# Substitutions in a nanobody against a UPF0033 domain-containing protein

The target was a UPF0033 domain-containing protein from unclassified Candidatus Rokubacteria.

Target sequence: MDSPHQVLDCRDELCPGPVIKVAKTLKTLGLNQVLEVHATDPGVVPDMEALAKQTGQQILEVVQEPDRTRILIRRLR

Starting nanobody, numbered sequentially along the chain: QVQLQESGGGLVQAGGSLRLSCAASGSISEDDAMGWYRQAPGKQREFVAISIFGVGLEAGSVKGRFTISRDNAKNTVYLQMNSLEPEDTAVYYCNVEIDDVKYWGQGTQVTVSA

Predicted starting complex, target first:
Amino acid sequence: MDSPHQVLDCRDELCPGPVIKVAKTLKTLGLNQVLEVHATDPGVVPDMEALAKQTGQQILEVVQEPDRTRILIRRLR
Amino acid sequence: QVQLQESGGGLVQAGGSLRLSCAASGSISEDDAMGWYRQAPGKQREFVAISIFGVGLEAGSVKGRFTISRDNAKNTVYLQMNSLEPEDTAVYYCNVEIDDVKYWGQGTQVTVSA
């Protein structure tokens, strides 16, 4: 799998904090670059899925780990 | 300075609808978050909905009933509230975040009677 261009730490943040950070960070990425998001709020996964759908980005992977969730998002637009 | 003016609150029966509006004065871009929070008596202020970068998201507790929308030309954000329940009773606050600074409105009361 492609290595992330940037890792964004959203652990211990609740909605809408991770959404704001991810939206701003995606604007700074180049097309086809990958953002890896680290989060602990379980609501972050549906939020990222909705963000990706509404903005035309691609969720590459969602990985549940014991102490965090990792979400990989590729900028397509 | 940014000033925020909420409107549209009031008293409504359970199952009813309200539409809140918040107009911002000053320069707001699509890149600036605009949203809604609410605070019931004795509770902490909680997130309701946000609009940023063309994304609209609602909190899980209101998803399917509340919908955020935004008119960037008018610097205005809206909250359509349907299927209201007594538990939605709260003061609703408009919020804008510009360069990591949060601006808040005075709040508008929404009261939902059984």

All structures and outcomes here came from computational prediction, and binding was never measured.

## Isoleucine 52 to proline, phenylalanine 53 to tyrosine

With Pro52 and Tyr53 in the nanobody's CDR2 loop, the mutant scored below the starting design, which remained the incumbent (the best design so far). Ile52 had packed against target Ile20 and Lys24, whereas proline reached only Ala23. Tyr53 kept phenylalanine's contacts with target Ala23 and Lys27 but lost Lys24. Proline's backbone constraint or tyrosine's hydroxyl may have suited this helical surface poorly, and a new salt bridge from binder Asp31 to target Lys27 did not compensate.

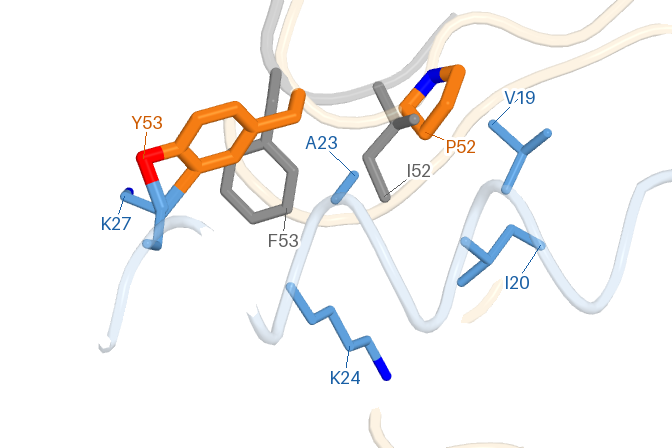
Isoleucine 52 to proline and phenylalanine 53 to tyrosine near target Ile20, Ala23, Lys24 and Lys27, with old side chains gray, new ones orange and target residues blue. Each close-up shows one of several predicted models, with close polar atoms joined by dashes; some don't hold up in repeat predictions, and the text doesn't count them.

## Isoleucine 50 to asparagine, valine 55 to isoleucine

Placing Asn50 and Ile55 in CDR2 gave a mutant that scored below the incumbent. Asn50 still lay against target Pro16 and Ile20, while Ile55 added target Thr55 to valine's contact with Leu51. Proline and isoleucine side chains offer an amide no hydrogen-bonding partner, so burying asparagine was a plausible cost, although neither substitution was tested alone.

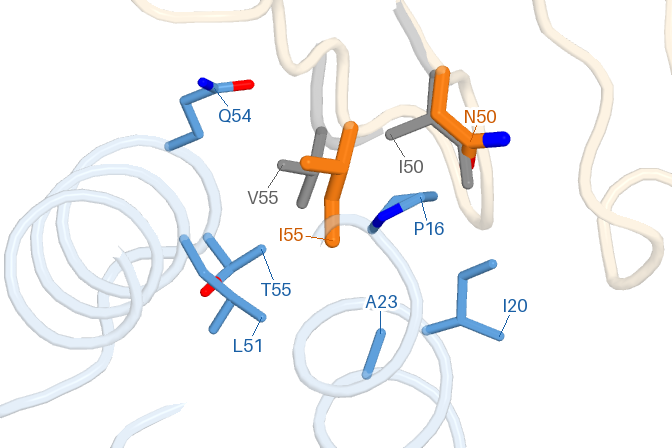
Isoleucine 50 to asparagine and valine 55 to isoleucine, with target Pro16, Ile20, Leu51 and Thr55.

## Phenylalanine 53 to lysine, leucine 57 to glutamate

The mutant carrying Lys53 and Glu57 in CDR2 scored far below the incumbent. It could not be placed reliably on the target, so only the old contacts were informative. Phe53 had rested on target Ala23, Lys24 and Lys27, and Leu57 on target Val19, Asp47 and Ala50. Each substitution probably replaced hydrophobic packing with a charge facing its own kind.

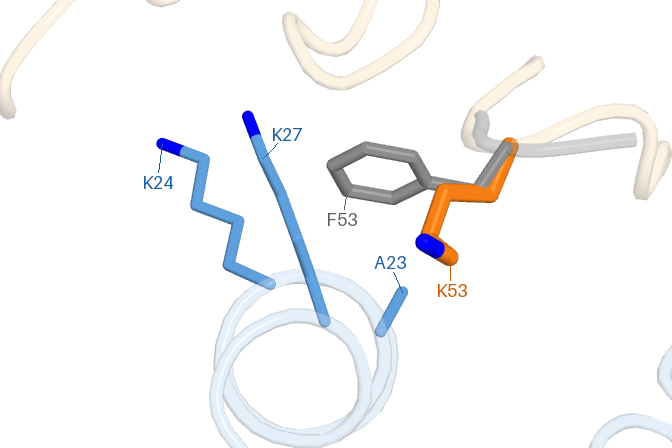
Phenylalanine 53 to lysine, with target Ala23, Lys24 and Lys27.

## Alanine 33 to tryptophan, valine 55 to lysine

Trp33 in CDR1, combined with Lys55 in CDR2, scored below the incumbent. Ala33 had only grazed target Ile20; tryptophan packed against Ala23 and Lys24, and the nanobody shifted. Binder residue 55 moved from target Leu51 to Ala50, while binder Phe53 left target Lys24 and picked up Leu51 and Thr55. The large indole may have forced the rearrangement, though the added charge could have contributed.

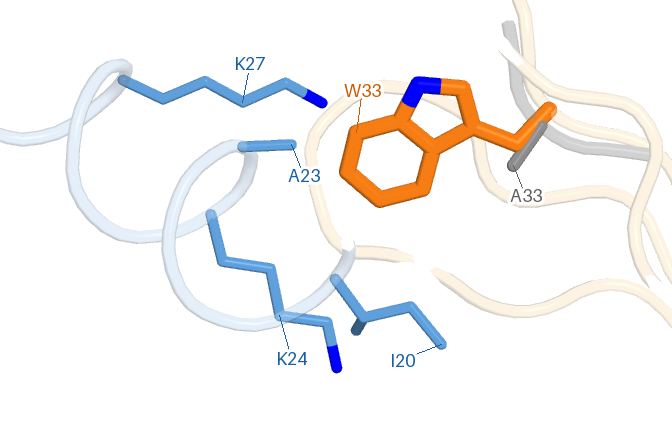
Alanine 33 to tryptophan near target Ile20, Ala23 and Lys24, with the old binder laid onto the new pose.

## Leucine 57 to phenylalanine

Phe57 in CDR2 scored level with the incumbent and was not kept. The ring retained leucine's contacts with target Val19 and Asp47 but not Ala50, suggesting room for another hydrophobic shape. Elsewhere, binder Asp31 gained a salt bridge to target Lys27, and binder Ile52 lost target Ile20 and Lys24. Losing those two contacts therefore did not always bring a net penalty.

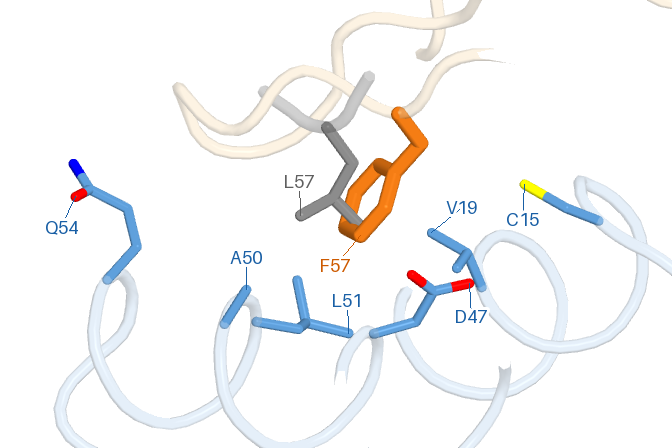
Leucine 57 to phenylalanine, with target Val19, Asp47 and Ala50.

## Isoleucine 50 to valine, glycine 56 to serine

With Val50 and Ser56 in CDR2, the mutant scored above the incumbent and replaced it. Valine kept the packing on target Pro16 and Ile20, and serine kept glycine's backbone hydrogen bond to target Gln54. Framework Tyr37 lost target Pro16, as it had in several earlier mutants. The contacts did not explain the gain; valine may have fitted more easily, or serine may have steadied the loop.

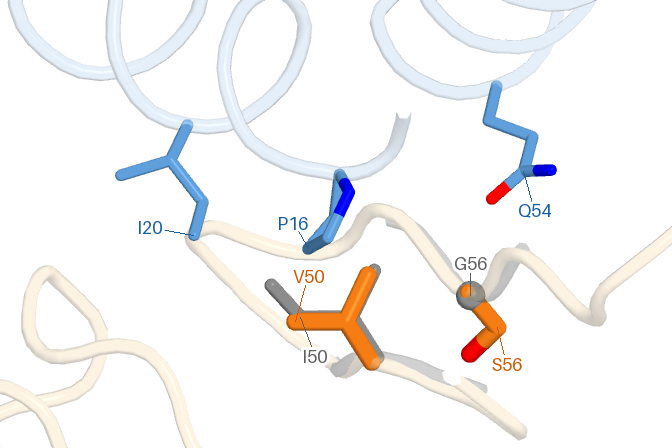
Isoleucine 50 to valine and glycine 56 to serine, with target Pro16, Ile20 and Gln54.

## Aspartate 31 to glutamate, alanine 33 to proline

The CDR1 pair Glu31 and Pro33 scored about the same as the incumbent, which stayed. Asp31 had brushed target Lys24 and Lys27, and glutamate brushed only Lys24. Proline packed against target Ile20, as alanine did in this incumbent, presumably because both are compact and nonpolar.

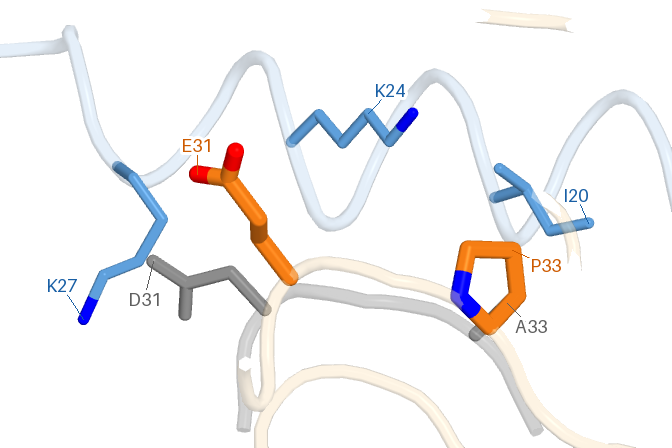
Aspartate 31 to glutamate and alanine 33 to proline, with target Ile20, Lys24 and Lys27.

## Aspartate 31 to proline, isoleucine 52 to valine

Introducing Pro31 in CDR1 and Val52 in CDR2 left the mutant on a par with the incumbent, and neither was retained. Proline gave up aspartate's faint contacts with the target lysines. Valine held target Ile20 and Ala23 but, being shorter than isoleucine, no longer reached Lys24. A new salt bridge from binder Glu97 to that lysine may have offset these losses.

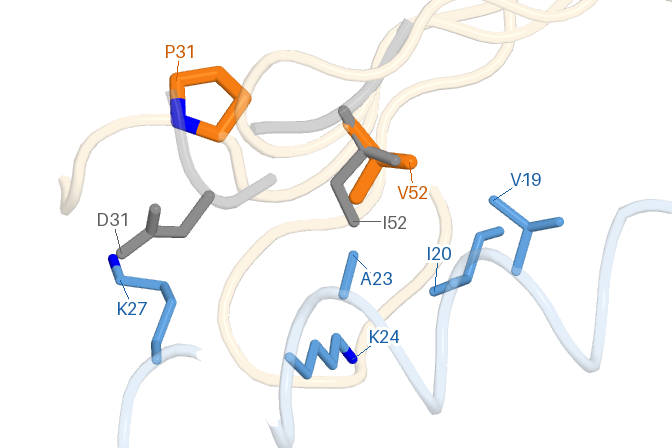
Aspartate 31 to proline and isoleucine 52 to valine, with target Ile20, Ala23, Lys24 and Lys27.

## Glutamate 30 to aspartate

Asp30 in CDR1 scored no differently from the incumbent to any clear degree and was set aside. Neither acid made a persistent contact with the target, so shortening the side chain while preserving its charge probably had little to act on.

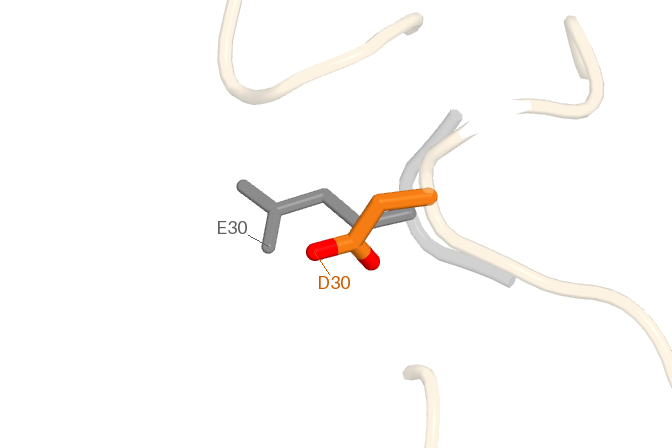
Glutamate 30 to aspartate, with no target residue close enough to be drawn.

## Serine 56 to glycine, glutamate 97 to phenylalanine

Restoring Gly56 in CDR2 while introducing Phe97 in CDR3 produced a mutant that scored below the incumbent. The backbone hydrogen bond from residue 56 to target Gln54 survived. Glu97 had skimmed target Ile20, and phenylalanine merely skimmed Ile20 and Lys24. A more flexible loop, the loss of an acid near a target lysine, or both could have been responsible.

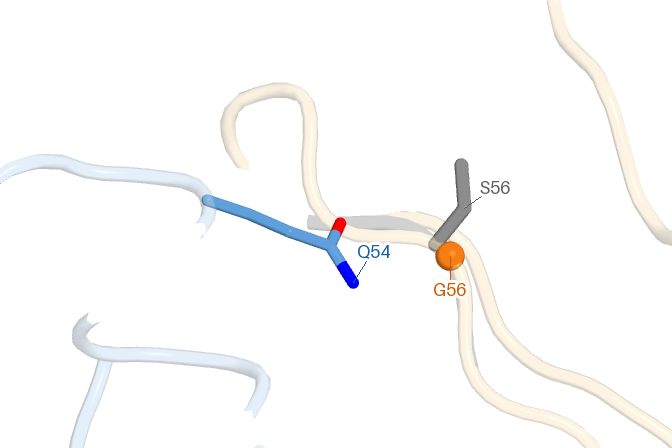
Serine 56 to glycine, with target Gln54.

## Serine 56 to threonine

Thr56 in CDR2 scored about even with the incumbent, so serine stayed. Both residues hydrogen-bonded to target Gln54 through the backbone, which likely explained why an extra side-chain methyl mattered so little.

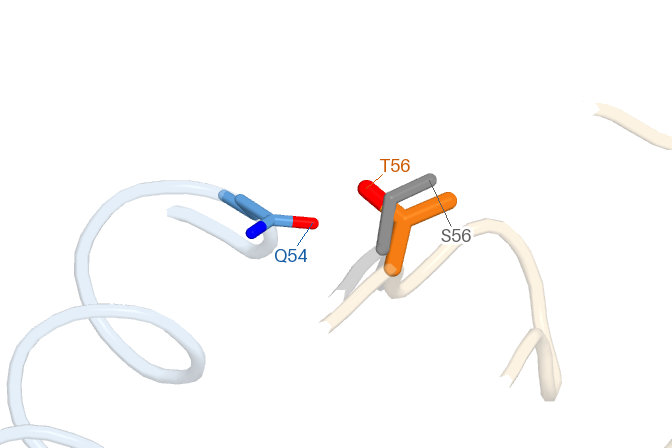
Serine 56 to threonine, with target Gln54.

## Leucine 57 to serine

The Ser57 mutant scored below the incumbent. Leucine at this CDR2 position had packed against target Val19 and Asp47; serine still touched Val19 and formed a hydrogen bond to Asp47, while binder Tyr37 regained target Pro16. Since phenylalanine had been tolerated, the site appeared to need hydrophobic bulk more than a polar partner for the aspartate.

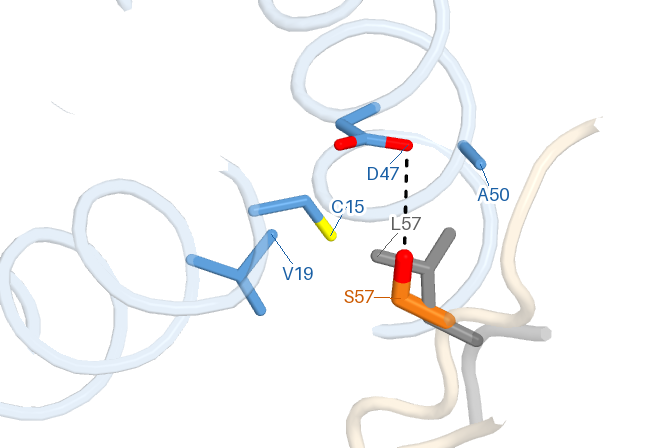
Leucine 57 to serine, with target Val19 and Asp47.

## Phenylalanine 53 to isoleucine

With Ile53 in CDR2, the mutant scored above the incumbent and took its place. Phenylalanine had packed against target Ala23 and Lys27 in the preceding design, and isoleucine reached Lys24 as well. Lysine has a hydrocarbon stem beneath its charged tip, and a branched aliphatic side chain may have nestled among these stems better than a flat ring. The gain belonged to this single substitution.

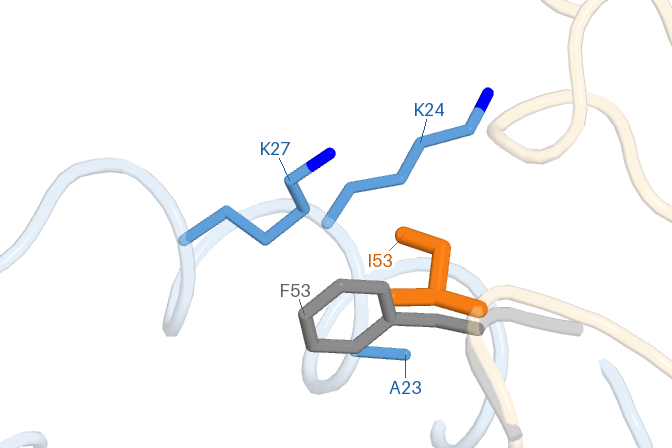
Phenylalanine 53 to isoleucine, with target Ala23, Lys24 and Lys27.

## Glycine 54 to phenylalanine, leucine 57 to glutamate

Together, Phe54 and Glu57 in CDR2 scored below the incumbent. Like glycine, Phe54 made only glancing contact with target Gln54. Glu57 kept leucine's contacts with target Val19 and Asp47 but brought its negative charge close to the aspartate, and binder Ile53 lost target Lys24. Repulsion was a likely cause, although a cost from phenylalanine could not be excluded.

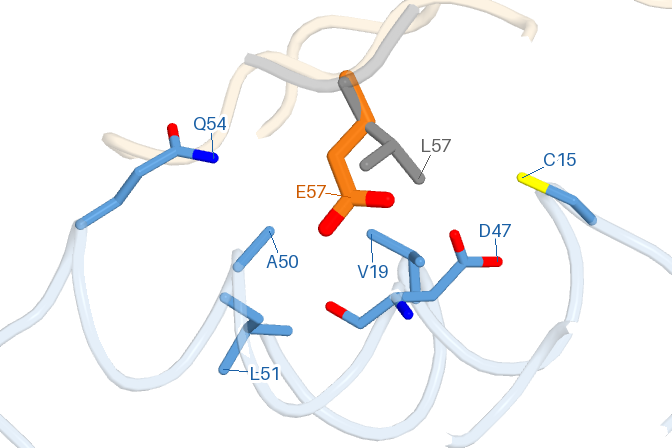
Leucine 57 to glutamate, with target Val19 and Asp47.

## Alanine 33 to threonine

Thr33 in CDR1 scored below the incumbent. Both alanine and threonine packed against target Ile20, so the contacts alone gave no explanation. Taken with the proline and tryptophan mutants, the result suggested a confined, nonpolar site poorly suited to a hydroxyl or a branched side chain.

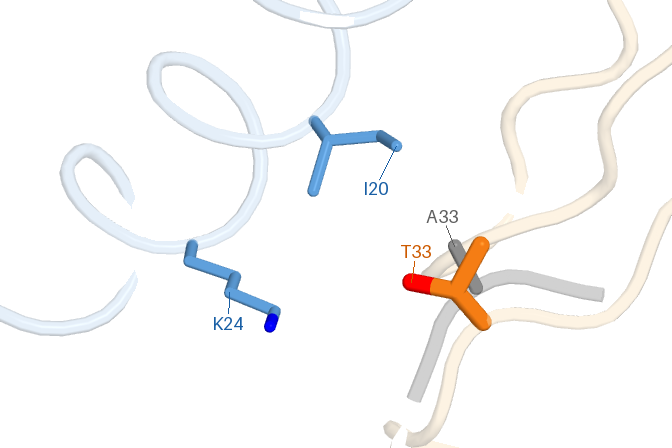
Alanine 33 to threonine, with target Ile20 and Lys24.

## Glycine 54 to asparagine, serine 56 to threonine

The mutant with Asn54 and Thr56 in CDR2 scored above the incumbent and succeeded it. Asparagine lightly touched target Gln54 and Thr55, where glycine had brushed only Gln54, and threonine preserved the backbone hydrogen bond to Gln54. Thr56 alone had been neutral, hinting that Asn54 helped, perhaps by suiting this polar edge. That earlier comparison lacked Ile53, however, so the credit could not be assigned firmly.

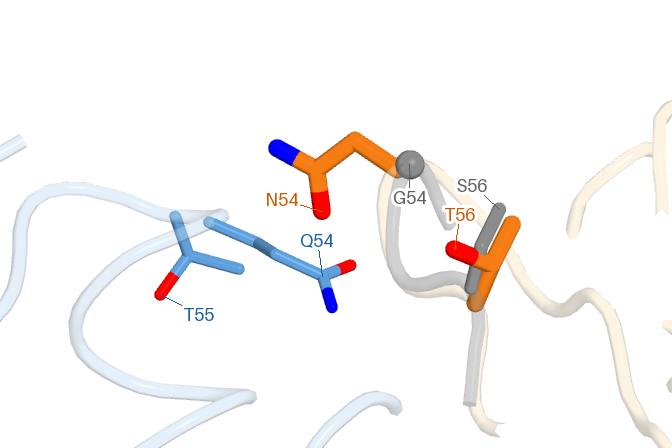
Glycine 54 to asparagine and serine 56 to threonine, with target Gln54 and Thr55.

## Aspartate 31 to glutamate, leucine 57 to isoleucine

Glu31 in CDR1 with Ile57 in CDR2 scored much like the incumbent, and the pair was not adopted. Asp31 by now packed against target Lys27 and formed a salt bridge with it, and glutamate did both too. Isoleucine kept target Val19 and Asp47 but lost leucine's contact with Cys15. Preserving charge at one site and hydrophobicity at the other seemed sufficient.

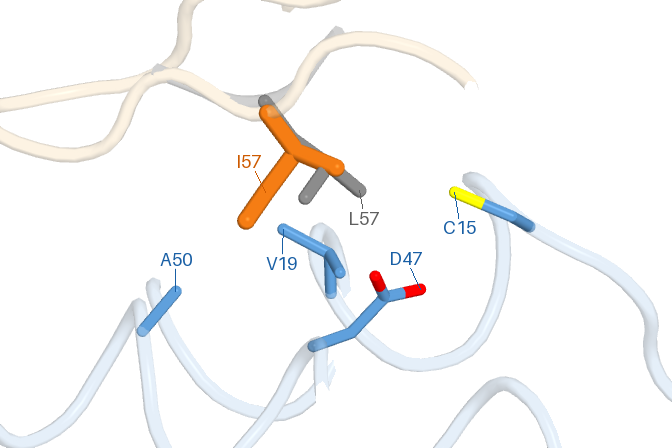
Leucine 57 to isoleucine, with target Cys15, Val19 and Asp47.

## Threonine 56 to isoleucine, leucine 57 to isoleucine

With isoleucines at CDR2 positions 56 and 57, the mutant scored level with the incumbent, which stood. Ile57 again kept target Val19 and Asp47 without Cys15. Ile56 maintained the backbone hydrogen bond to target Gln54, suggesting that threonine's hydroxyl was dispensable.

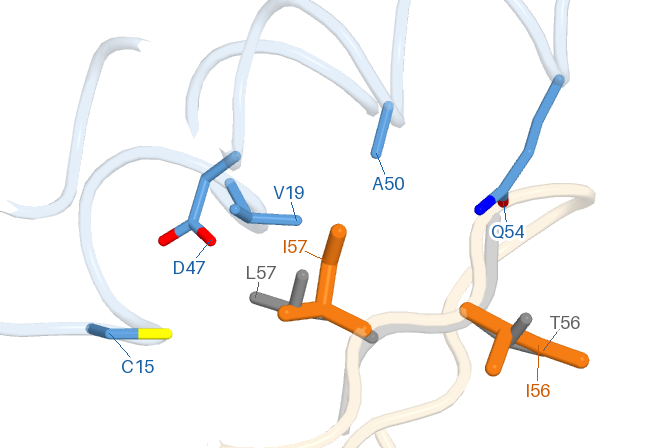
Threonine 56 to isoleucine and leucine 57 to isoleucine, with target Cys15, Val19, Asp47 and Gln54.

## Threonine 56 to histidine

His56 in CDR2 scored about the same as the incumbent and was not carried forward. The backbone hydrogen bond to target Gln54 persisted even with an imidazole ring in place of threonine's side chain, again implying a permissive position.

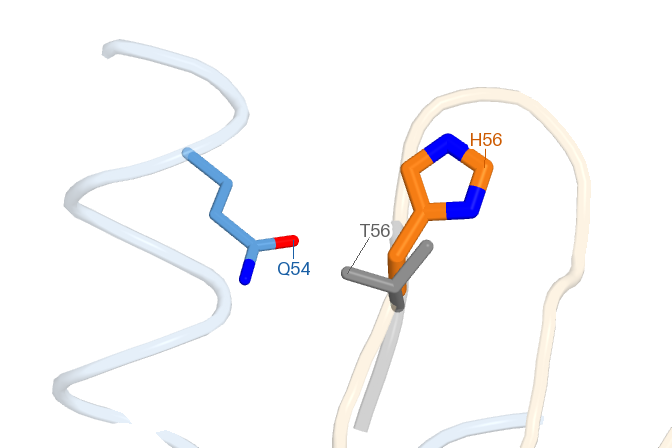
Threonine 56 to histidine, with target Gln54.

## The resulting design and what the predictions favored

The best design combined isoleucine 50 to valine, phenylalanine 53 to isoleucine, glycine 54 to asparagine and glycine 56 to threonine, all in CDR2. It scored far above the starting nanobody, and its interface was predicted with confidence.

Final sequence: QVQLQESGGGLVQAGGSLRLSCAASGSISEDDAMGWYRQAPGKQREFVAVSIINVTLEAGSVKGRFTISRDNAKNTVYLQMNSLEPEDTAVYYCNVEIDDVKYWGQGTQVTVSA

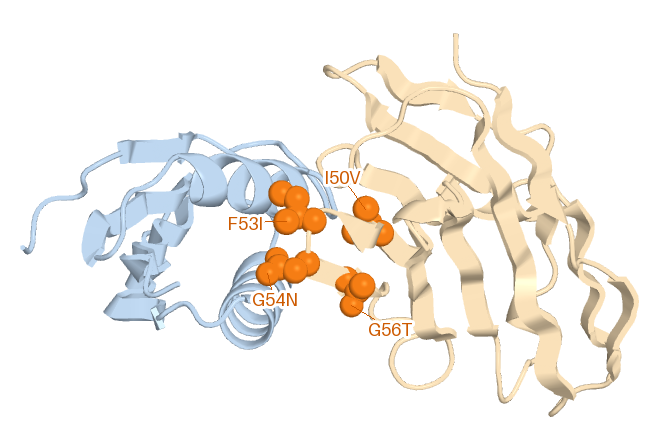
The whole final complex, with the target pale blue, the binder pale orange and side chains that differ from the start as orange spheres.

The predictions favored a largely hydrophobic binding surface centered on CDR2. Binder Val50 covered target Pro16 and Ile20, Ile52 met Ile20 and Lys24, Ile53 met Ala23 and Lys27, and Val55 rested on Leu51. Branched aliphatic side chains suited these positions, with the clearest evidence at 53. Binder position 57, against target Cys15, Val19 and Asp47, called for a sizeable nonpolar residue such as leucine, isoleucine or phenylalanine. Framework Phe47, never varied, covered target Cys15 and Pro16, and binder position 33 favored a compact nonpolar residue against target Ile20.

The polar contacts left more freedom. Either acid at binder position 31 could pair with target Lys27. Position 56 bonded to target Gln54 through its backbone and accepted serine, threonine, isoleucine or histidine, while asparagine at 54 accompanied a gain.

The predictions argued against serine at binder position 57 and threonine at 33, each tested alone. On the weaker evidence of paired substitutions, they also disfavored like charges (glutamate at 57 near target Asp47, lysine at 53 near the target lysines), asparagine at 50, proline at 52 and tryptophan at 33.